Engineer: Which surface of the target does this nanobody cover? The target is the B30.2/SPRY domain of the human E3 ubiquitin-protein ligase TRIM68.

Target sequence: LKTDCRVLGLREILKTYAADVRLDPDTAYSRLIVSEDRKRVHYGDTNQKLPDNPERFYRYNIVLGSQCISSGRHYWEVEVGDRSEWGLGVCKQNVDRKEVVYLSPHYGFWVIRLRKGNEYRAGTDEYPILSLPVPPRRVGIFVDYEAHDISFYNVTDCGSHIFTFPRYPFPGRLLPYFSPCYSIGTNNTAPLAICSL

Starting nanobody: DVQLVESGGGLVQAGGSLRLSCAASGFTIGDYYTYWGRQAPGKGREWVSFIWKGDDSAAYASSVKGRFTISRDNAKNTLYLQMNNLKPEDTALYYCAKLSLTPRGVTASWGQGTQVTVSS

Structure prediction before any mutation:
Amino acid sequence: LKTDCRVLGLREILKTYAADVRLDPDTAYSRLIVSEDRKRVHYGDTNQKLPDNPERFYRYNIVLGSQCISSGRHYWEVEVGDRSEWGLGVCKQNVDRKEVVYLSPHYGFWVIRLRKGNEYRAGTDEYPILSLPVPPRRVGIFVDYEAHDISFYNVTDCGSHIFTFPRYPFPGRLLPYFSPCYSIGTNNTAPLAICSL
Amino acid sequence: DVQLVESGGGLVQAGGSLRLSCAASGFTIGDYYTYWGRQAPGKGREWVSFIWKGDDSAAYASSVKGRFTISRDNAKNTLYLQMNNLKPEDTALYYCAKLSLTPRGVTASWGQGTQVTVSS
Repeated sequence: LKTDCRVLGLREILKTYAADVRLDPDTAYSRLIVSEDRKRVHYGDTNQKLPDNPERFYRYNIVLGSQCISSGRHYWEVEVGDRSEWGLGVCKQNVDRKEVVYLSPHYGFWVIRLRKGNEYRAGTDEYPILSLPVPPRRVGIFVDYEAHDISFYNVTDCGSHIFTFPRYPFPGRLLPYFSPCYSIGTNNTAPLAICSL
Repeated sequence: DVQLVESGGGLVQAGGSLRLSCAASGFTIGDYYTYWGRQAPGKGREWVSFIWKGDDSAAYASSVKGRFTISRDNAKNTLYLQMNNLKPEDTALYYCAKLSLTPRGVTASWGQGTQVTVSS
């Protein structure tokens, strides 16, 4: 019988490394609306007329955080609410912003995703579907740069562990990754929100 | 064969000190996140102190911060808890644990614990 570490206080330990993560609107796909305090993002009804920045994602509903991670331990939490689709994690700083990409560590992405309201996955399809007995409404993301650890926690379920990527050498600086995904015709309308810790 | 064996507990007067040891076998203690927890009579388990793998950075529960110090000796494959300025509310069974964080989940292995009793 495996012991769940929910009673460890692990989340309280991770919060000692709280990072002040902010969204970078210059990286945001043109339909994503980033709040003025840079803490919230949602998929908007209209395609914004935004500058064609080299750093802007062109094909995917992605926005990055503005803080580079190149050392140390960093923890942040994101409110996902009742959204039926979302993606969270980190990516390398120099990922392709314009072309089709795979969301896997080989391509510089360390991401968990919710699809179709009930399908939790890490990376692309190379890992089994994640079994989460309690649907997360708030997700914790932890990076230990020197240990090459990126892990995810279900704050809604007392900080229970969601997934840890197998160790993969980091290819340089990392940026927080956010995808509110598509919202039309769904209950996927509330923003993704970076929490105050 | 993974084992964690705690020692160093005992009866001590309030204000005193004890040093707990946790000898690990069957795994390399520096490769895992490790911690001390405790369980007082009639109470649930609570975490006490946590040490990160890879370096000696540590975290502490608020009730023990400033009084307890966790450390690890990788050459002896042993985790320590130095407990100073002990209080009656520190009376508990103290156990050490290792965490394995894997894509398939988190598991913890526990020792049997060592009793600490603080008299007033």

Analyst: It covers a helical stretch bearing Ile13 and Tyr17, plus neighbouring strands bearing Arg73, Asp149, His161 and Phe163. Numbering is sequential along each chain, with no antibody scheme. All structures and outcomes here are computed, not measured.

Engineer: What does Y35M/V106Q do to affinity?

Analyst: Predicted affinity holds steady, so the starting design remains the incumbent. Binder Tyr35 grazes target Leu8, and binder Val106 rests on target His161. Neither replacement can be placed reliably, so the contacts offer no explanation.

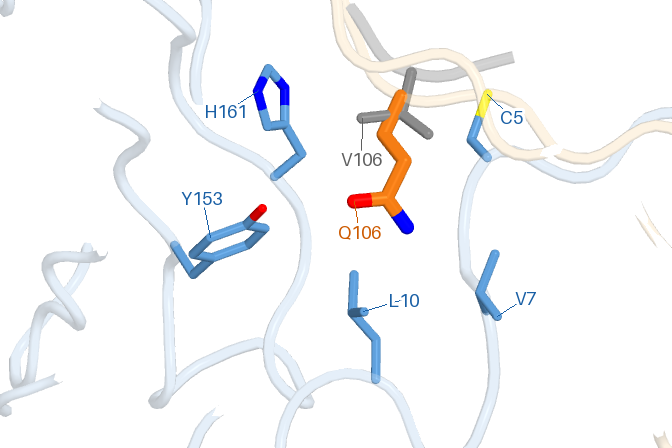
V106Q is shown with the old side chain gray, the new one orange, and target residues, including Val7 and His161, blue. Here and below, any dashes link polar atoms that lie close in one sampled model; the text goes by what most predictions agree on, which may be fewer bonds.

Engineer: Does the A59V variant bind more tightly than the incumbent?

Analyst: Yes, slightly, in the prediction, and it is kept. In CDR2, Ala59 hardly reaches target Ile13, whereas valine lies against target Thr16. The extra methyl groups probably cover the helix better. The binder's framework also gains contacts with target Leu1 and Lys2.

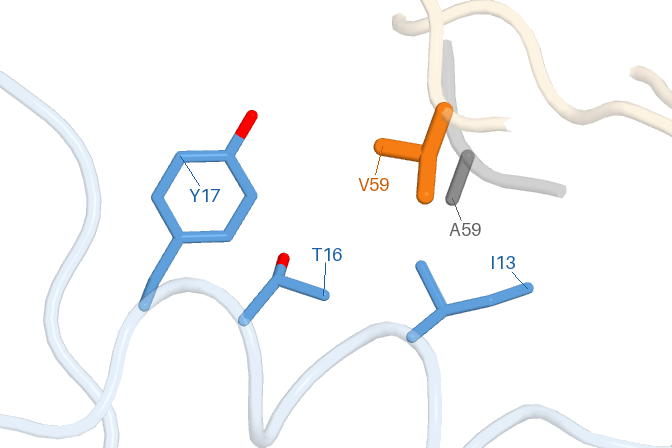
A59V is shown beside target Ile13, Thr16 and Tyr17.

Engineer: Does V106A sacrifice binding strength?

Analyst: No, computed strength is preserved, and the incumbent stays. In CDR3, Val106 touches target Val7 and His161. Alanine loses the first but keeps the second, and its backbone hydrogen-bonds to that histidine. The changes may offset each other.

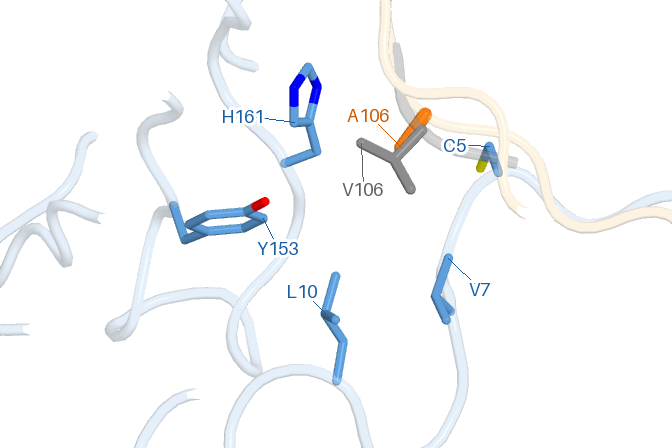
V106A is shown near target Cys5, Val7 and His161.

Engineer: What happens to binding if we go with W52F?

Analyst: It is predicted to improve, making this the incumbent. Phenylalanine keeps this CDR2 position against target Ile13, Tyr17 and Arg73, though it gives up tryptophan's hydrogen bond to Tyr17 and contact with Phe142. Binder Ser57 gains a hydrogen bond to target Arg73. Perhaps the smaller ring lets the loop settle better.

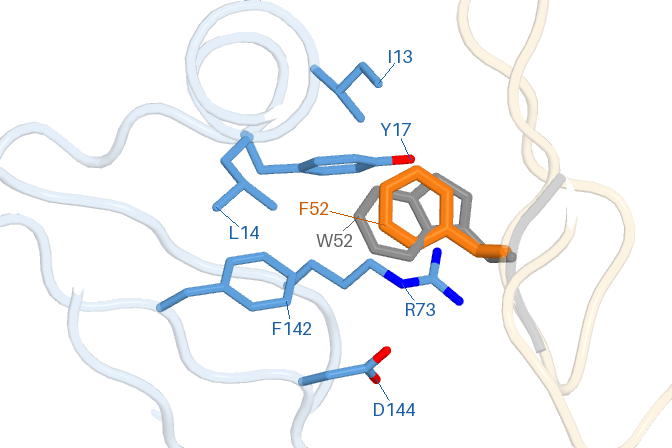
W52F is shown among target Ile13, Tyr17, Arg73 and Phe142.

Engineer: How does F50L/K53R affect affinity?

Analyst: It lowers modelled affinity, so both CDR2 mutations are dropped. Leucine still meets target Ile13. Arginine keeps lysine's salt bridge to target Asp149, while a hydrogen bond to target Ala147 replaces one to Arg73. Binder Phe52 and Val59, however, lose target Ile13 and Thr16 respectively. A looser hold on the helix may be responsible, but neither mutation can be singled out.

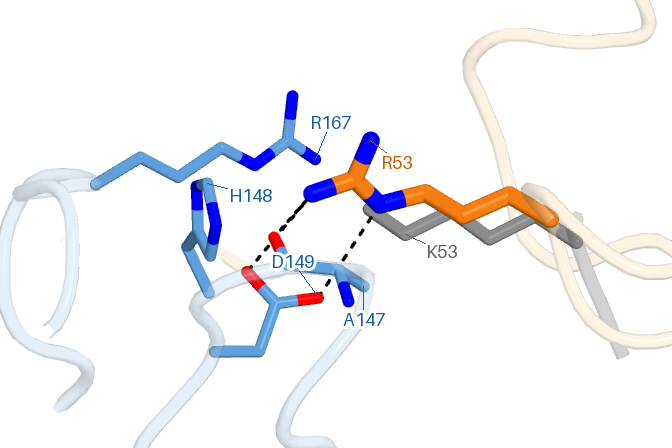
K53R is shown with target Ala147, Asp149 and Arg167.

Engineer: Is the T34M variant a tighter binder?

Analyst: Slightly, by prediction, and it carries forward. Neither side chain at this CDR1 position contacts the target consistently. Neighbouring binder Tyr35 now reaches target Val7, so the effect may be indirect.

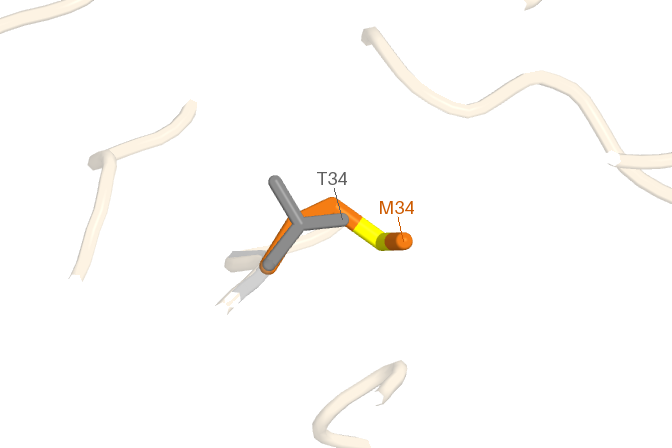
T34M is shown with no target residue close enough to draw.

Engineer: Does V59A/V106T cost any strength?

Analyst: Yes, predicted strength falls, and the incumbent stands. Binder Thr106 adds hydrogen bonds to target His161 but loses target Val7, while binder Ala59 keeps target Ile13 and loses Thr16. The lost packing plausibly outweighs the new bonds. That fits valine's earlier advantage at binder position 59, though either mutation could contribute.

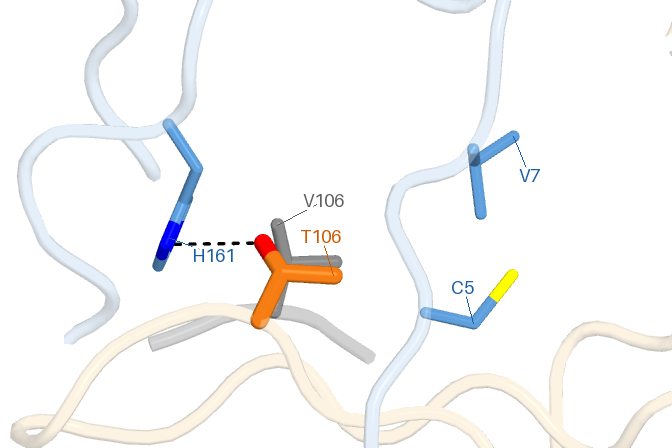
V106T is shown beside target Cys5, Val7 and His161.

Engineer: What happens with T102S?

Analyst: Computed binding is roughly unchanged, so threonine stays. In CDR3, Thr102 only brushes target His161 and Thr164, while serine hydrogen-bonds to target Lys2. Other contacts come and go, including the loss of binder Tyr35 against target Val7. An added hydrogen bond need not bring a net gain.

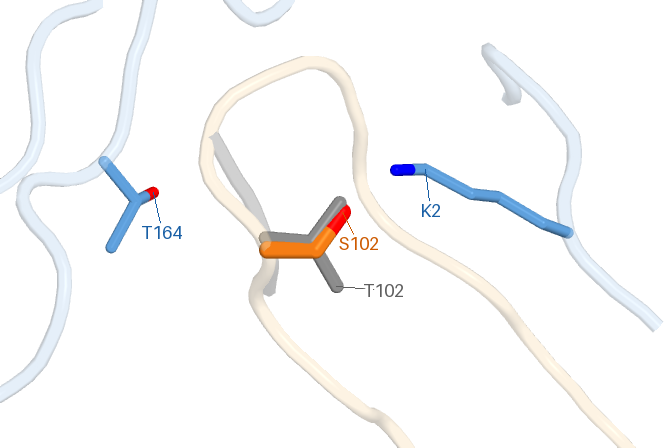
T102S is shown with target Lys2 and Thr164.

Engineer: What does R104E/A108V do to affinity?

Analyst: It raises predicted affinity, and both CDR3 mutations are kept. Binder position 104 has no consistent partner with either charge. Binder Val108 retains alanine's backbone hydrogen bond with target Asp4 and adds packing against target Val7. That nonpolar contact is a plausible cause, but the charge reversal could also matter.

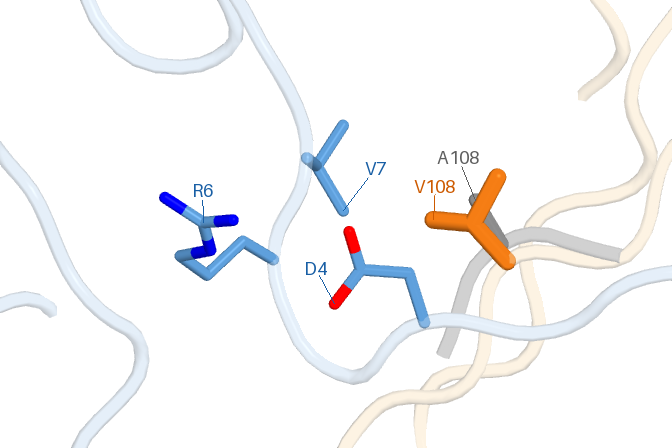
A108V is shown near target Asp4, Arg6 and Val7.

Engineer: Does F52E/T102S bind more tightly than the incumbent?

Analyst: No, modelled binding is far weaker, and the pair is discarded. Neither new residue has a dependable placement. T102S alone is neutral in an earlier background, which points to F52E. It replaces a ring lying against target Ile13, Tyr17 and Arg73 with a carboxylate, which is probably costly to bury even near an arginine.

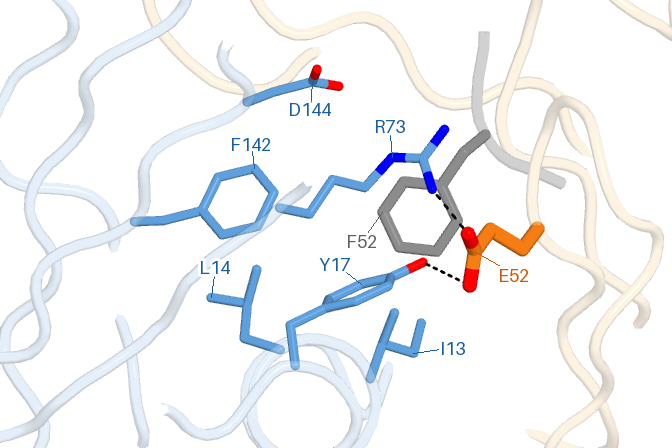
F52E is shown among target Ile13, Tyr17, Arg73 and Asp144.

Engineer: Does T102S/P103F sacrifice strength?

Analyst: Yes, a little predicted strength is lost, so the incumbent remains. Binder Ser102 skims the same residues as threonine. Binder Phe103 keeps proline's contacts with target Phe163 and Pro166, adding Tyr127 and a backbone hydrogen bond with Thr164. Yet binder Trp47, Lys53 and Val59 each lose a contact. The larger ring may shift the binder, although it is not tested alone.

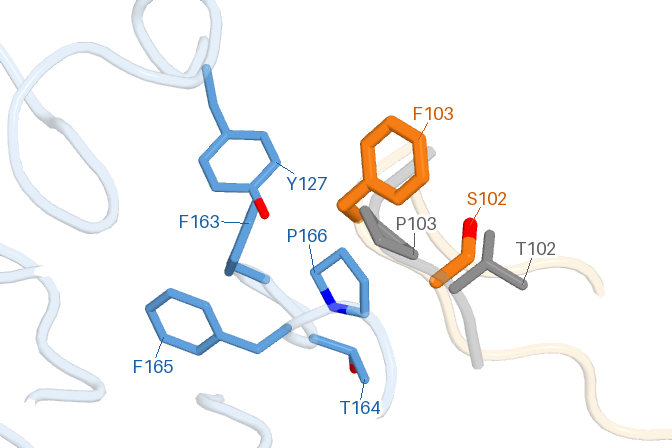
T102S/P103F is shown with target Tyr127, Phe163, Thr164 and Pro166.

Engineer: What if we go with F50M?

Analyst: Expected binding stays about the same, and phenylalanine is retained. Binder Phe50 touches target Leu10 and Ile13, while methionine reaches only the latter. Binder Tyr35 gains contacts with target Leu8 and Ile13 as binder Phe52 loses that isoleucine, so packing seems merely redistributed.

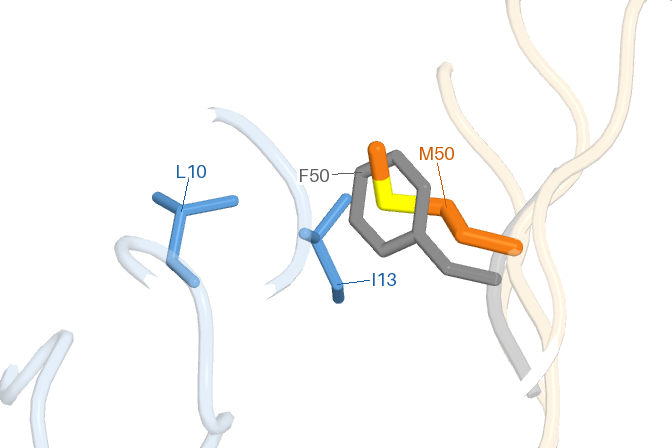
F50M is shown beside target Leu10 and Ile13.

Engineer: What does K53R/V106A do to affinity?

Analyst: It raises computed affinity, giving a new incumbent. Binder Arg53 keeps the salt bridge to target Asp149 and the backbone hydrogen bond to target Arg73. It adds a hydrogen bond to target Ala147's backbone and lies against target Arg167 despite their like charges. Binder Ala106 keeps target His161 but loses Cys5, and binder Phe52 gains target Phe142. Arginine's broader bonding may help, since V106A alone is neutral earlier. But K53R also appears in a losing pair, so any benefit seems to depend on context.

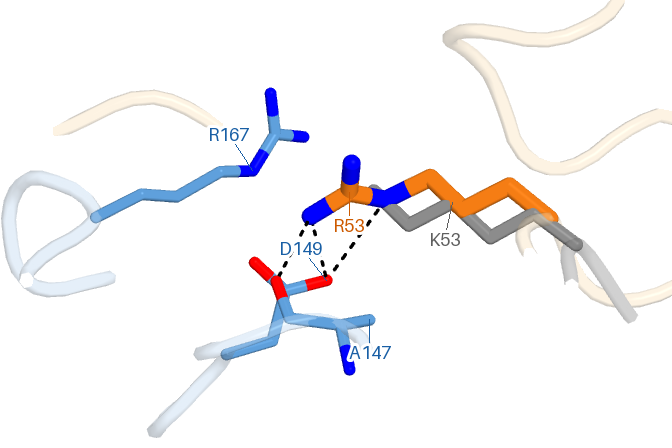
K53R is shown near target Ala147, Asp149 and Arg167.

Engineer: Does the G54V/T107Q variant bind more tightly?

Analyst: Yes, it is predicted to, and both mutations are adopted. In CDR2, Gly54 has no lasting contact, whereas valine leans on target Glu146 and Ala147. In CDR3, position 107 just trades a faint touch on target Asp4 for one on Leu1. The new packing is the more visible explanation, but the two effects are not separated.

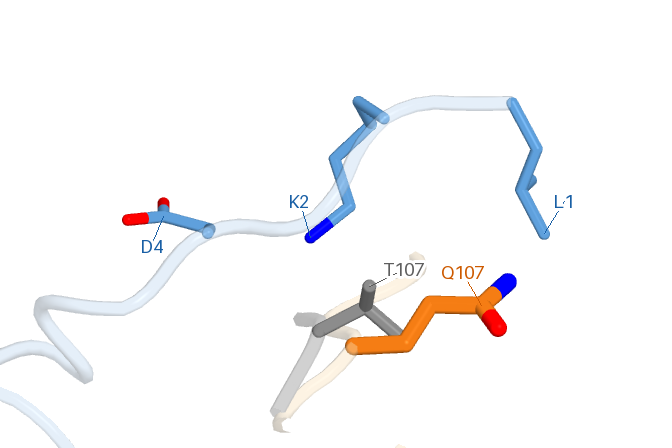
T107Q is shown with target Leu1, Lys2 and Asp4.

Engineer: Does Q107S give up binding strength?

Analyst: No, modelled strength is preserved, and glutamine stays. Serine grazes target Thr3 and Asp4 instead of Leu1. Binder Pro103 gains target Phe165, while binder Leu101 loses target His161. With such marginal contacts, binder position 107 appears tolerant of either polar side chain.

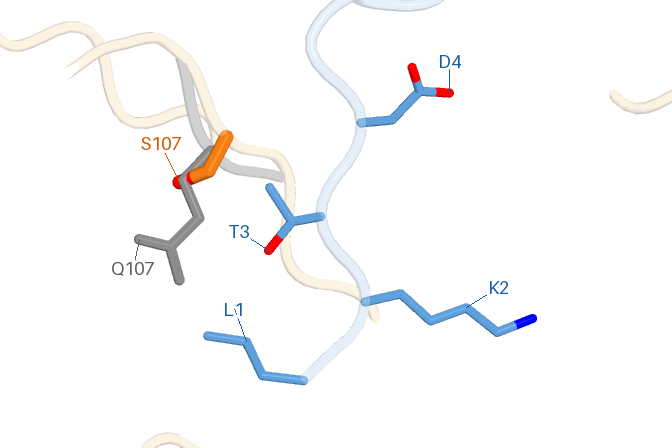
Q107S is shown beside target Leu1, Lys2, Thr3 and Asp4.

Engineer: Which design comes out best overall?

Analyst: The one carrying T34M/W52F/K53R/G54V/A59V/R104E/V106A/T107Q/A108V. Its predicted binding is far better than the starting design's, and its interface is modelled with confidence.

Final sequence: DVQLVESGGGLVQAGGSLRLSCAASGFTIGDYYMYWGRQAPGKGREWVSFIFRVDDSAVYASSVKGRFTISRDNAKNTLYLQMNNLKPEDTALYYCAKLSLTPEGAQVSWGQGTQVTVSS

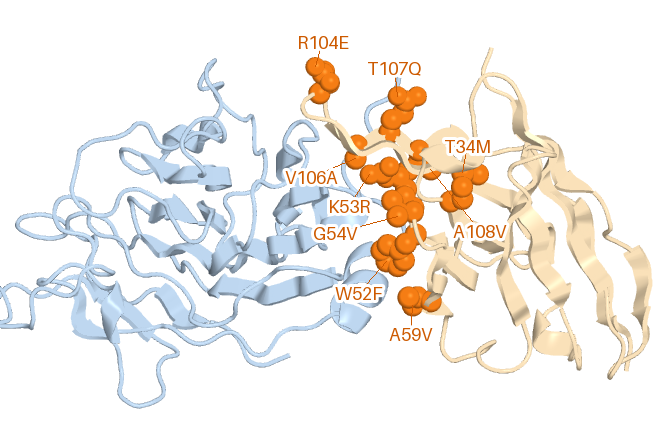
The final complex is shown with the target pale blue, the binder pale orange, and side chains that differ from the start as orange spheres.

Engineer: So what does this target want from a binder?

Analyst: The predictions favor nonpolar cover around target Ile13, supplied by binder Trp47, Phe50, Phe52 and Val59. At binder position 52, phenylalanine does better than tryptophan. At 59, valine slightly beats alanine, and at 50, methionine is tolerated.

Beside that patch, they favor polar partners. Binder Asp55 and Ser57 engage target Arg73, while binder Tyr33 and Arg53 engage target Asp149. Binder Val54 adds packing on target Glu146 and Ala147.

In CDR3, they favor aliphatic side chains: Leu99 and Val108 against target Val7, Leu101 and Ala106 against target His161, and Pro103 against target Phe163 and Pro166. Support for binder Arg53, Val54 and Val108 comes only from paired mutations.

Above all, the predictions argue against glutamate at binder position 52. They also discourage gaining local contacts at the expense of packing on the target's helix.